Side-chain substitutions in a minibinder against AroM

The target was Protein AroM from Actinomycetes, possibly a single domain of it: MTGTRTAARTRLGVVTIGQTPRVDLTPELAPLLPGITLVERGVLDGRTDEEIASFAPEPGDHALTTRLRDGRAAIIGEASVLRRLPAVVAELERDVDAVLLACTGPFPALAHTKPLFVPDRIIAHAVAAFAGDGGTVGVLAPLAEQADDTTTKFSRVLGAGTRITVAASSPYTGDEAALRTAASRLADDGAEVIALDCFGYTAAMRDAVADASGLPVVVARSVAARLAAEVLGARPR

The starting design was a helical minibinder of 77 residues: SVPYSVETSFAELENSTDPGDRRMILRRLAAYAVEYLREAGDPERAARFRAEYQAAKASGDDPEAAAIDVVRRYLYS

Predicted structure:
Amino acid sequence: MTGTRTAARTRLGVVTIGQTPRVDLTPELAPLLPGITLVERGVLDGRTDEEIASFAPEPGDHALTTRLRDGRAAIIGEASVLRRLPAVVAELERDVDAVLLACTGPFPALAHTKPLFVPDRIIAHAVAAFAGDGGTVGVLAPLAEQADDTTTKFSRVLGAGTRITVAASSPYTGDEAALRTAASRLADDGAEVIALDCFGYTAAMRDAVADASGLPVVVARSVAARLAAEVLGARPR
Amino acid sequence: SVPYSVETSFAELENSTDPGDRRMILRRLAAYAVEYLREAGDPERAARFRAEYQAAKASGDDPEAAAIDVVRRYLYS
């Protein structure tokens, strides 16, 4: 049985690279997507602790961090995600009208048959549109080892005239004091806007970063949801 | 048999002129090759890939091209 006609609500698939339910994420997404039904899937759903441990990043791979069902953080390799993500997207597409990748990983283009929202590109272009050329953009990444790749991926969009500075604080294992310290360091480095480059950063973390830095802040989960709302025609009741 | 994401990664690599960007893409492909070979149940082949890849990166006039060739051979074999 396929999707229905005008009376049915639009369904947006939300793919975490971790495990569902993302109780730290979907309650914040839902108010930004009025009239849209969220359907969650996770790359690590149903996986054992042994399987998840085997997904640790190989040397040289891009490390990603995510949340497990029980609240633990996991660090997994982009290669392991890429091996599995296309099947999750394809399966979810049978049940939804569009898919949001709830991850800012710098994935290559993925096969898809329904609209696909790619937050890696979304947050970078949103910051580019706001910041303009010739300034400094600060980025908070979850893991210090992500700094070089983070600089590279934002540079693709921001251009040669814009300097990028990166600080690290995990949204899953860090505390508020560490987050505020990282935000202050970005401000001291001359940042004019801060991007929170992970779906794990919450609205409360956004507020803490804005308070500590005195700067405008763009948050991956919020800006991706707002673009999805615009594209899908989400409306307040 | 080669996944779309691998094909698009090679296309991205061919279109990139920034050395940092090219390194990031090549590392992604190399990590993918290791995972692919291990999951196929061939850890010896994964080890041979890793050795050839490192040797290519240490070689000759064009180590990047040599490394790309190693990755392509193992993924398209």
């Amino acid at each position: 049985m396929t999707g229905t006609r005008t009376a049915a609500r639009t369904r947006l698939g939300v793919v975490t690279i971790g495990q569902t339910p993302r109780v730290d994420l979907t309650p914040e997404l839902a108010p930004l997507l009025p009239g849209i039904t969220l359907v969650e899937r996770g790359v690590l759903d149903g996986r054992t602790d042994e399987e998840i441990a085997s997904f640790a990043p190989e040397p040289g791979d891009h490390a990603l961090t995510t949340r497990l069902r029980d609240g633990r953080a996991a660090i997994i390799g982009e290669a392991s995600v890429l091996r599995r993500l296309p099947a999750v997207v394809a399966e979810l597409e049978r049940d939804v009208d569009a898919v949001l990748l709830a991850c800012t990983g710098p994935f290559p283009a993925l096969a898809h048959t329904k609209p696909l929202f790619v937050p890696d590109r979304i947050i970078a272009h949103a910051v580019a549109a706001f910041a303009g050329d010739g300034g400094t953009v600060g980025v908070l990444a979850p893991l210090a080892e992500q700094a070089d790749d983070t600089t590279t991926k934002f540079s693709r969009v921001l251009g040669a005239g814009t300097r990028i500075t990166v600080a690290a604080s995990s949204p899953y294992t860090g505390d508020e004091a560490a987050l505020r310290t990282a935000a202050s360091r970005l401000a001291d480095d001359g940042a004019e806007v801060i991007a929170l480059d992970c779906f794990g950063y919450t609205a409360a973390m956004r507020d803490a970063v804005a308070d500590a830095s005195g700067l405008p802040v763009v948050v991956a989960r919020s800006v991706a949801a707002r673009l999805a709302a615009e594209v899908l025609g989400a409306r307040p009741r | 048999s080669v996944p779309y994401s691998v094909e698009t990664s090679f296309a991205e690599l061919e279109n990139s002129t920034d050395p940092g960007d090219r390194r990031m893409i090549l590392r992604r492909l190399a990590a993918y090759a290791v995972e692919y070979l291990r999951e196929a149940g061939d850890p010896e082949r994964a080890a041979r890939f890793r050795a050839e890849y490192q040797a290519a990166k240490a070689s000759g006039d064009d180590p990047e091209a040599a490394a790309i060739d190693v990755v392509r051979r193992y993924l398209y074999s």

The site on the target included an acidic loop from E58 to H62, a helical stretch carrying E78, L82, R83 and R84, a largely nonpolar loop from P106 to A111, and the helical residues D149, T152 and R156. Nothing here was measured in an experiment; the structures and binding effects are all computational predictions. Each variant carried one substitution and was compared with the baseline, the best design up to that point.

The first variant, M24Q, replaced a methionine in binder helix 2 that packed against target D149 and T152. It scored far below the baseline. The calculation could no longer place the binder with confidence. Glutamine is similar to methionine in length but ends in a polar amide, which may have been costly to bury here.

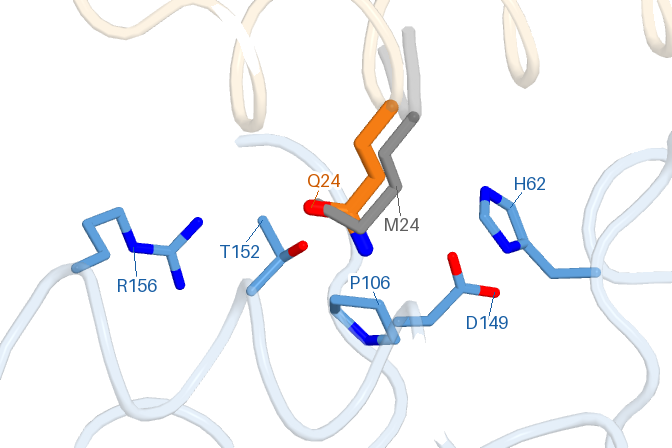
M24Q beside target H62, P106, D149, T152 and R156, with the old side chain in gray, the new one in orange and target residues in blue. Only one of the repeated predictions is pictured each time, with dashes for its possible hydrogen bonds; the text goes by what most predictions agree on, which may be fewer bonds.

R50Y changed an arginine in binder helix 3 that formed a salt bridge with target E58. Predicted binding was greatly reduced, and no reliable complex emerged. Tyrosine cannot supply a positive charge, so the lost pairing with the acidic loop was the likely cause.

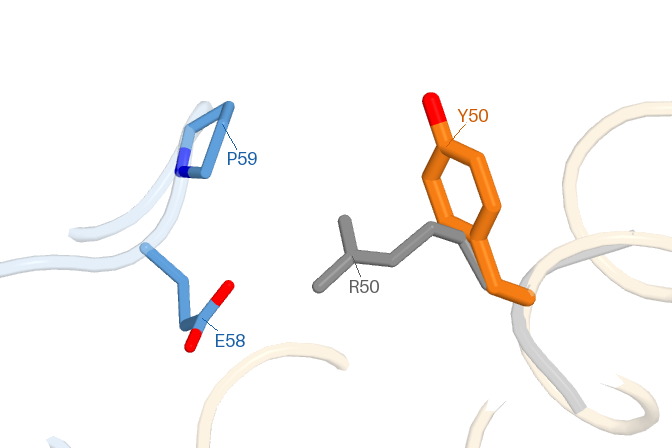
R50Y, overlaid on the earlier design's pose, with target E58 and P59.

R27G removed a side chain in binder helix 2 that lay against target G60, hydrogen-bonded to its backbone and formed a salt bridge with target D149. The calculation strongly disfavored it and left the binding arrangement uncertain. Losing these interactions probably mattered, and glycine's flexibility may also have loosened the helix.

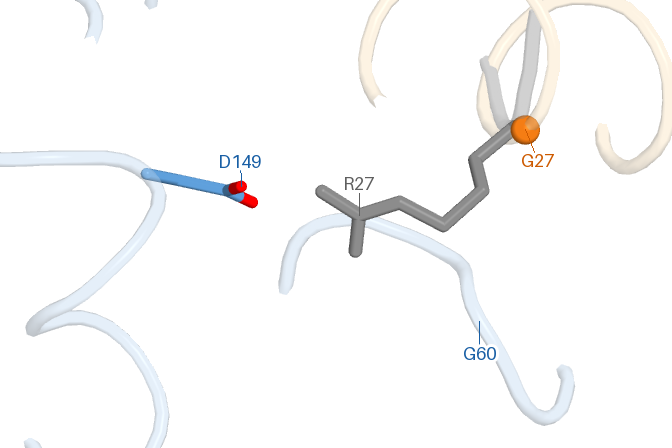
R27G, overlaid on the earlier design's pose, with target G60 and D149.

R27E reversed the charge of that same arginine between target G60 and D149. This variant also scored far below the baseline, with no dependable placement. Glutamate suits a helix well, so the two results together pointed to a need for arginine's reach and positive charge.

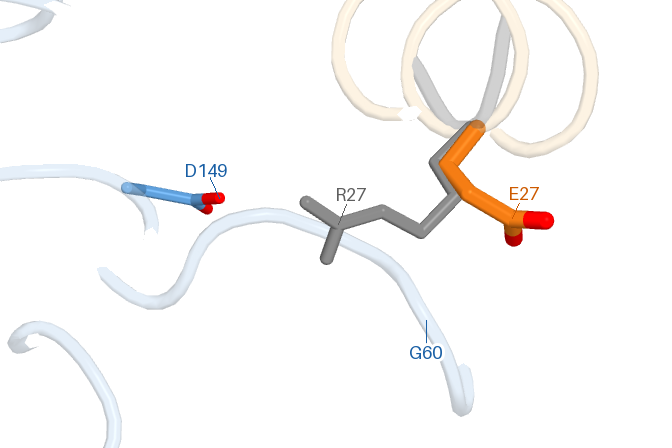
R27E, overlaid on the earlier design's pose, with target G60 and D149.

In binder helix 1, Y4I replaced a tyrosine resting on target A109, L110 and A111. Predicted binding was sharply reduced, and the new contacts could not be trusted. Being nonpolar was apparently not enough: a broad ring may cover this loop in a way that a short, branched side chain cannot.

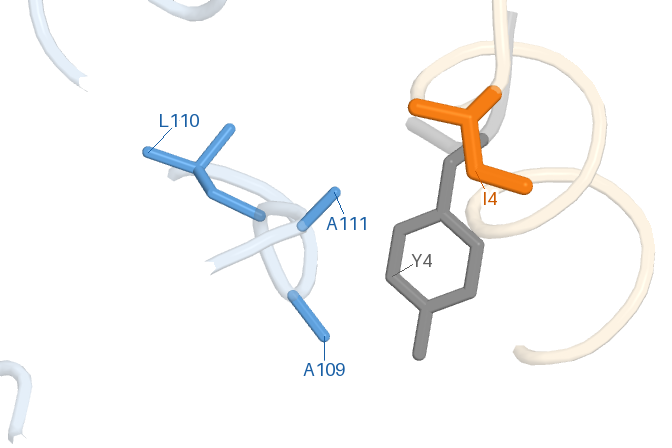
Y4I with target A109, L110 and A111.

Y4P put proline in place of the same tyrosine on the target's A109 to A111 stretch. It was heavily disfavored, again without a well-defined complex. Proline likewise lacks the aromatic surface, and it may have distorted the local backbone as well. The starting design remained the baseline.

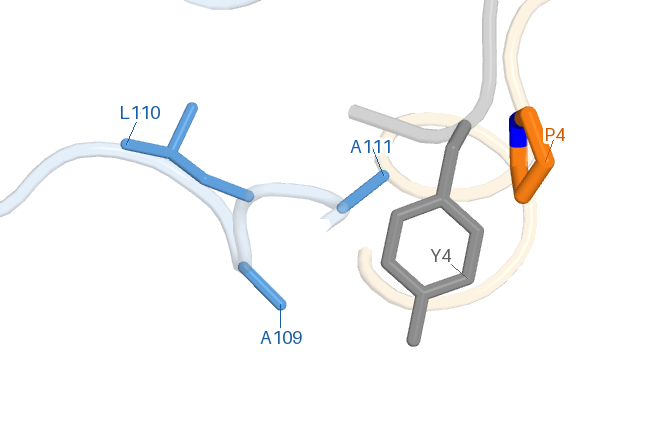
Y4P with target A109, L110 and A111.

A46K lengthened an alanine in binder helix 3 that had no consistent contact with the target. The variant scored above the baseline and was carried forward. The lysine formed a salt bridge with target E58, joining binder R38 and R50, and this added charge pairing plausibly helped. Elsewhere, binder R27 gained a hydrogen bond to the backbone of target D61 and packing against H62, while binder E35 settled against target S80.

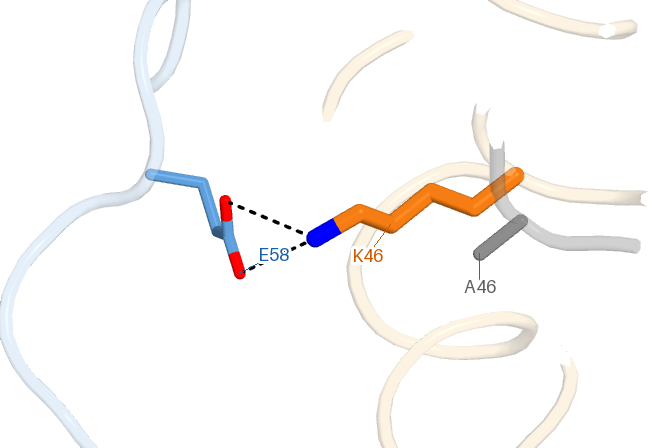
A46K with target E58.

S9V altered a serine in binder helix 1 that only grazed target P108. Predicted binding was greatly reduced, and the binder had no convincing placement. So slight a contact did not explain so large an effect, although branched valine may have fitted poorly in the helix.

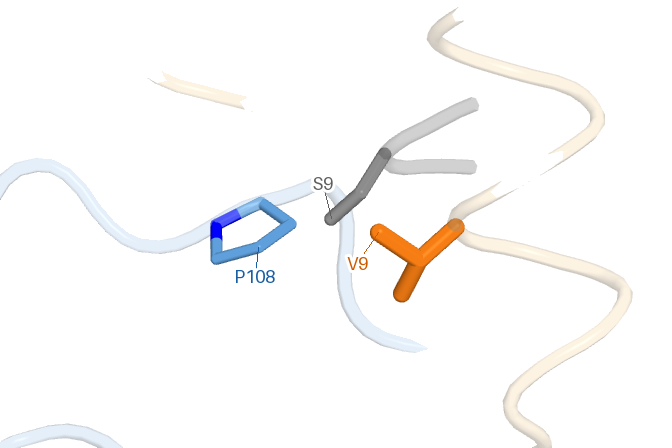
S9V with target P108.

A31H introduced histidine where an alanine of binder helix 2 sat against target D61. The result fell far below the baseline, with no trustworthy bound structure. The helix probably approached the target too closely here to leave room for a ring.

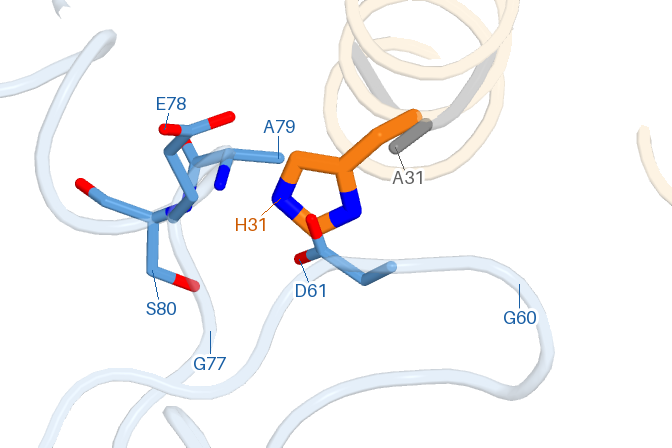
A31H, overlaid on the earlier design's pose, with target G60, D61, G77, E78, A79 and S80.

D21F replaced an aspartate in binder helix 2 that both packed against target R156 and formed a salt bridge with it. Predicted binding was greatly improved, and the substitution joined A46K in the baseline. Phenylalanine lay against target T152 and R156. Binder M24 now reached target P106 and binder Y36 reached target R83, although binder R27 lost its hydrogen bonds to the target backbone. An exposed salt bridge is often worth little in water, and a larger side chain better suited to a helix may have more than repaid its loss.

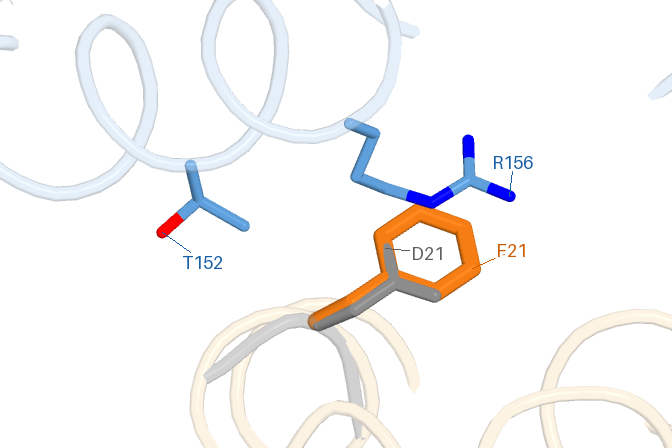
D21F with target T152 and R156.

E35Q neutralized a glutamate in binder helix 2 that touched target A79, S80 and R83, hydrogen-bonded to S80 and sat near the like-charged target E58. The calculation strongly disfavored the change. Glutamine kept the A79 contact and the hydrogen bond but no longer packed against S80 or R83. Attraction to the target's nearby arginines may have outweighed any repulsion from E58.

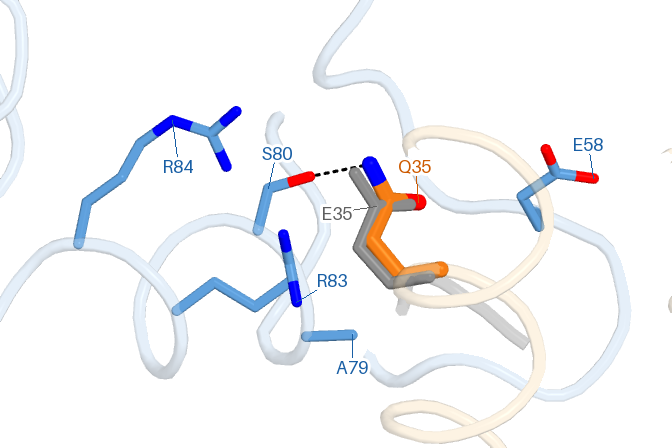
E35Q with target E58, A79, S80, R83 and R84.

E39D shortened a glutamate in binder helix 2 that lay against target R83 and formed salt bridges with R83 and R84. It scored below the baseline. Aspartate kept all these interactions, so the direct contacts offered no clear explanation. Binder Y36 lost its hold on target R83, while binder S5 met target P108 and binder E35 paired with target R84, perhaps reflecting a shift to accommodate the shorter side chain.

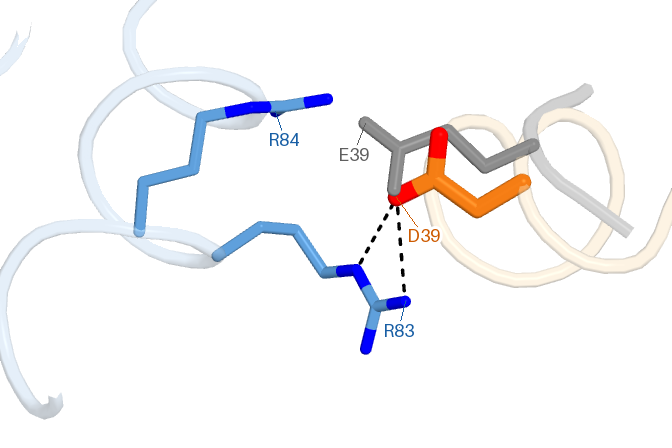
E39D with target R83 and R84.

S5W placed tryptophan in binder helix 1, where serine had only brushed target L82, P108, A109 and L110. The calculation favored it, and it entered the baseline. The ring packed against target L82 and P108, and binder R28 gained a salt bridge with target E78. Binder Y4 and T8 lost their contacts with target A109, including T8's hydrogen bond to its backbone, but covering more nonpolar surface probably compensated.

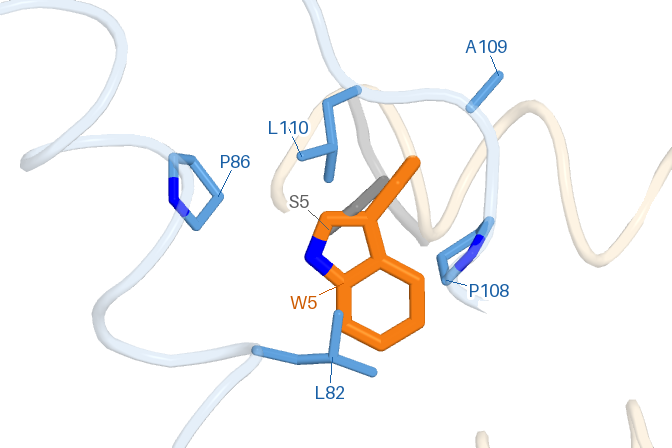
S5W with target L82, P86, P108, A109 and L110.

F21E returned an acid to binder position 21, where phenylalanine by then packed only against target R156. Predicted binding was essentially unchanged, and the baseline kept F21. Glutamate lay against R156 and formed a salt bridge with it, while binder M24 lost contact with target P106 and D149. An aromatic ring therefore seemed unnecessary. Aspartate's drawback may have been its short reach or weaker helix preference, though it was compared in a different background.

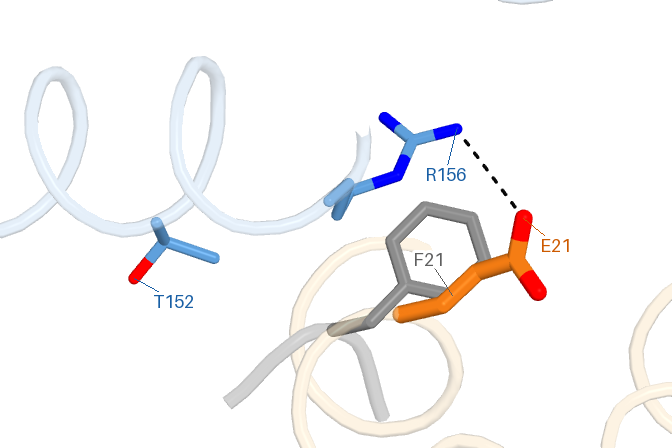
F21E with target T152 and R156.

R28Q changed an arginine in binder helix 2 that formed a salt bridge with target E78, packed against L82 and P108, and hydrogen-bonded to the backbone of P106. It scored about level with the baseline and was not retained. Glutamine preserved the P106 bond and both touched and hydrogen-bonded to E78. Binder R27 traded packing on target G60 for H62 and paired with E78; binder W5 gained a hydrogen bond to the backbone of target L82, which binder Y32 no longer touched. These rearrangements may have offset the missing charge.

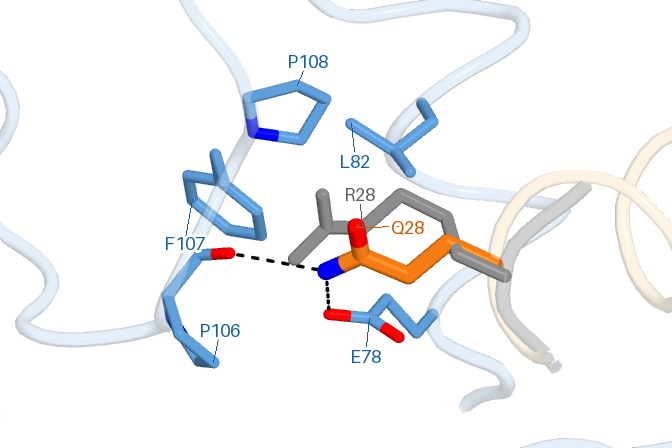
R28Q with target E78, L82, P106, F107 and P108.

The best design carried S5W, D21F and A46K, scored far above the start and had a confidently predicted interface. Its sequence was: SVPYWVETSFAELENSTDPGFRRMILRRLAAYAVEYLREAGDPERKARFRAEYQAAKASGDDPEAAAIDVVRRYLYS

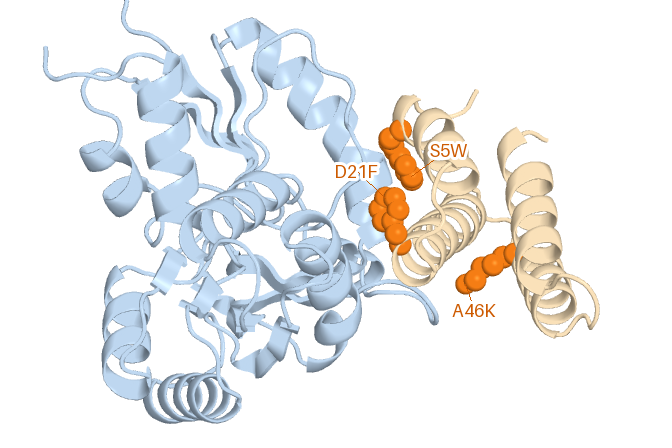
The final complex, with the target in pale blue, the binder in pale orange and the side chains that differ from the start as orange spheres.

The predictions favored a binder that matched each part of this site chemically, with helix 2 carrying most of the interface. Binder R38, K46 and R50 offered positive charge to target E58, and binder R27 linked target G60 and D149. Glutamates were preferred at binder positions 35 and 39, near target S80, R83 and R84. Aromatic binder residues Y4 and W5 covered the target's nonpolar loop and L82, while methionine suited binder position 24 and small alanine suited position 31. Binder Y32 and V34 also made contact but, like R38, were never varied.

There was more latitude at binder position 21, where glutamate scored about as well as phenylalanine, and at 28, where glutamine could stand in for arginine. The binder changes that the calculations argued against were replacing R27 or R50 with neutral residues, reversing the charge at 27, removing the aromatic ring at 4, placing a polar amide at 24, neutralizing 35, using short aspartate at 21 or 39, and introducing valine at 9 or a bulky ring at 31.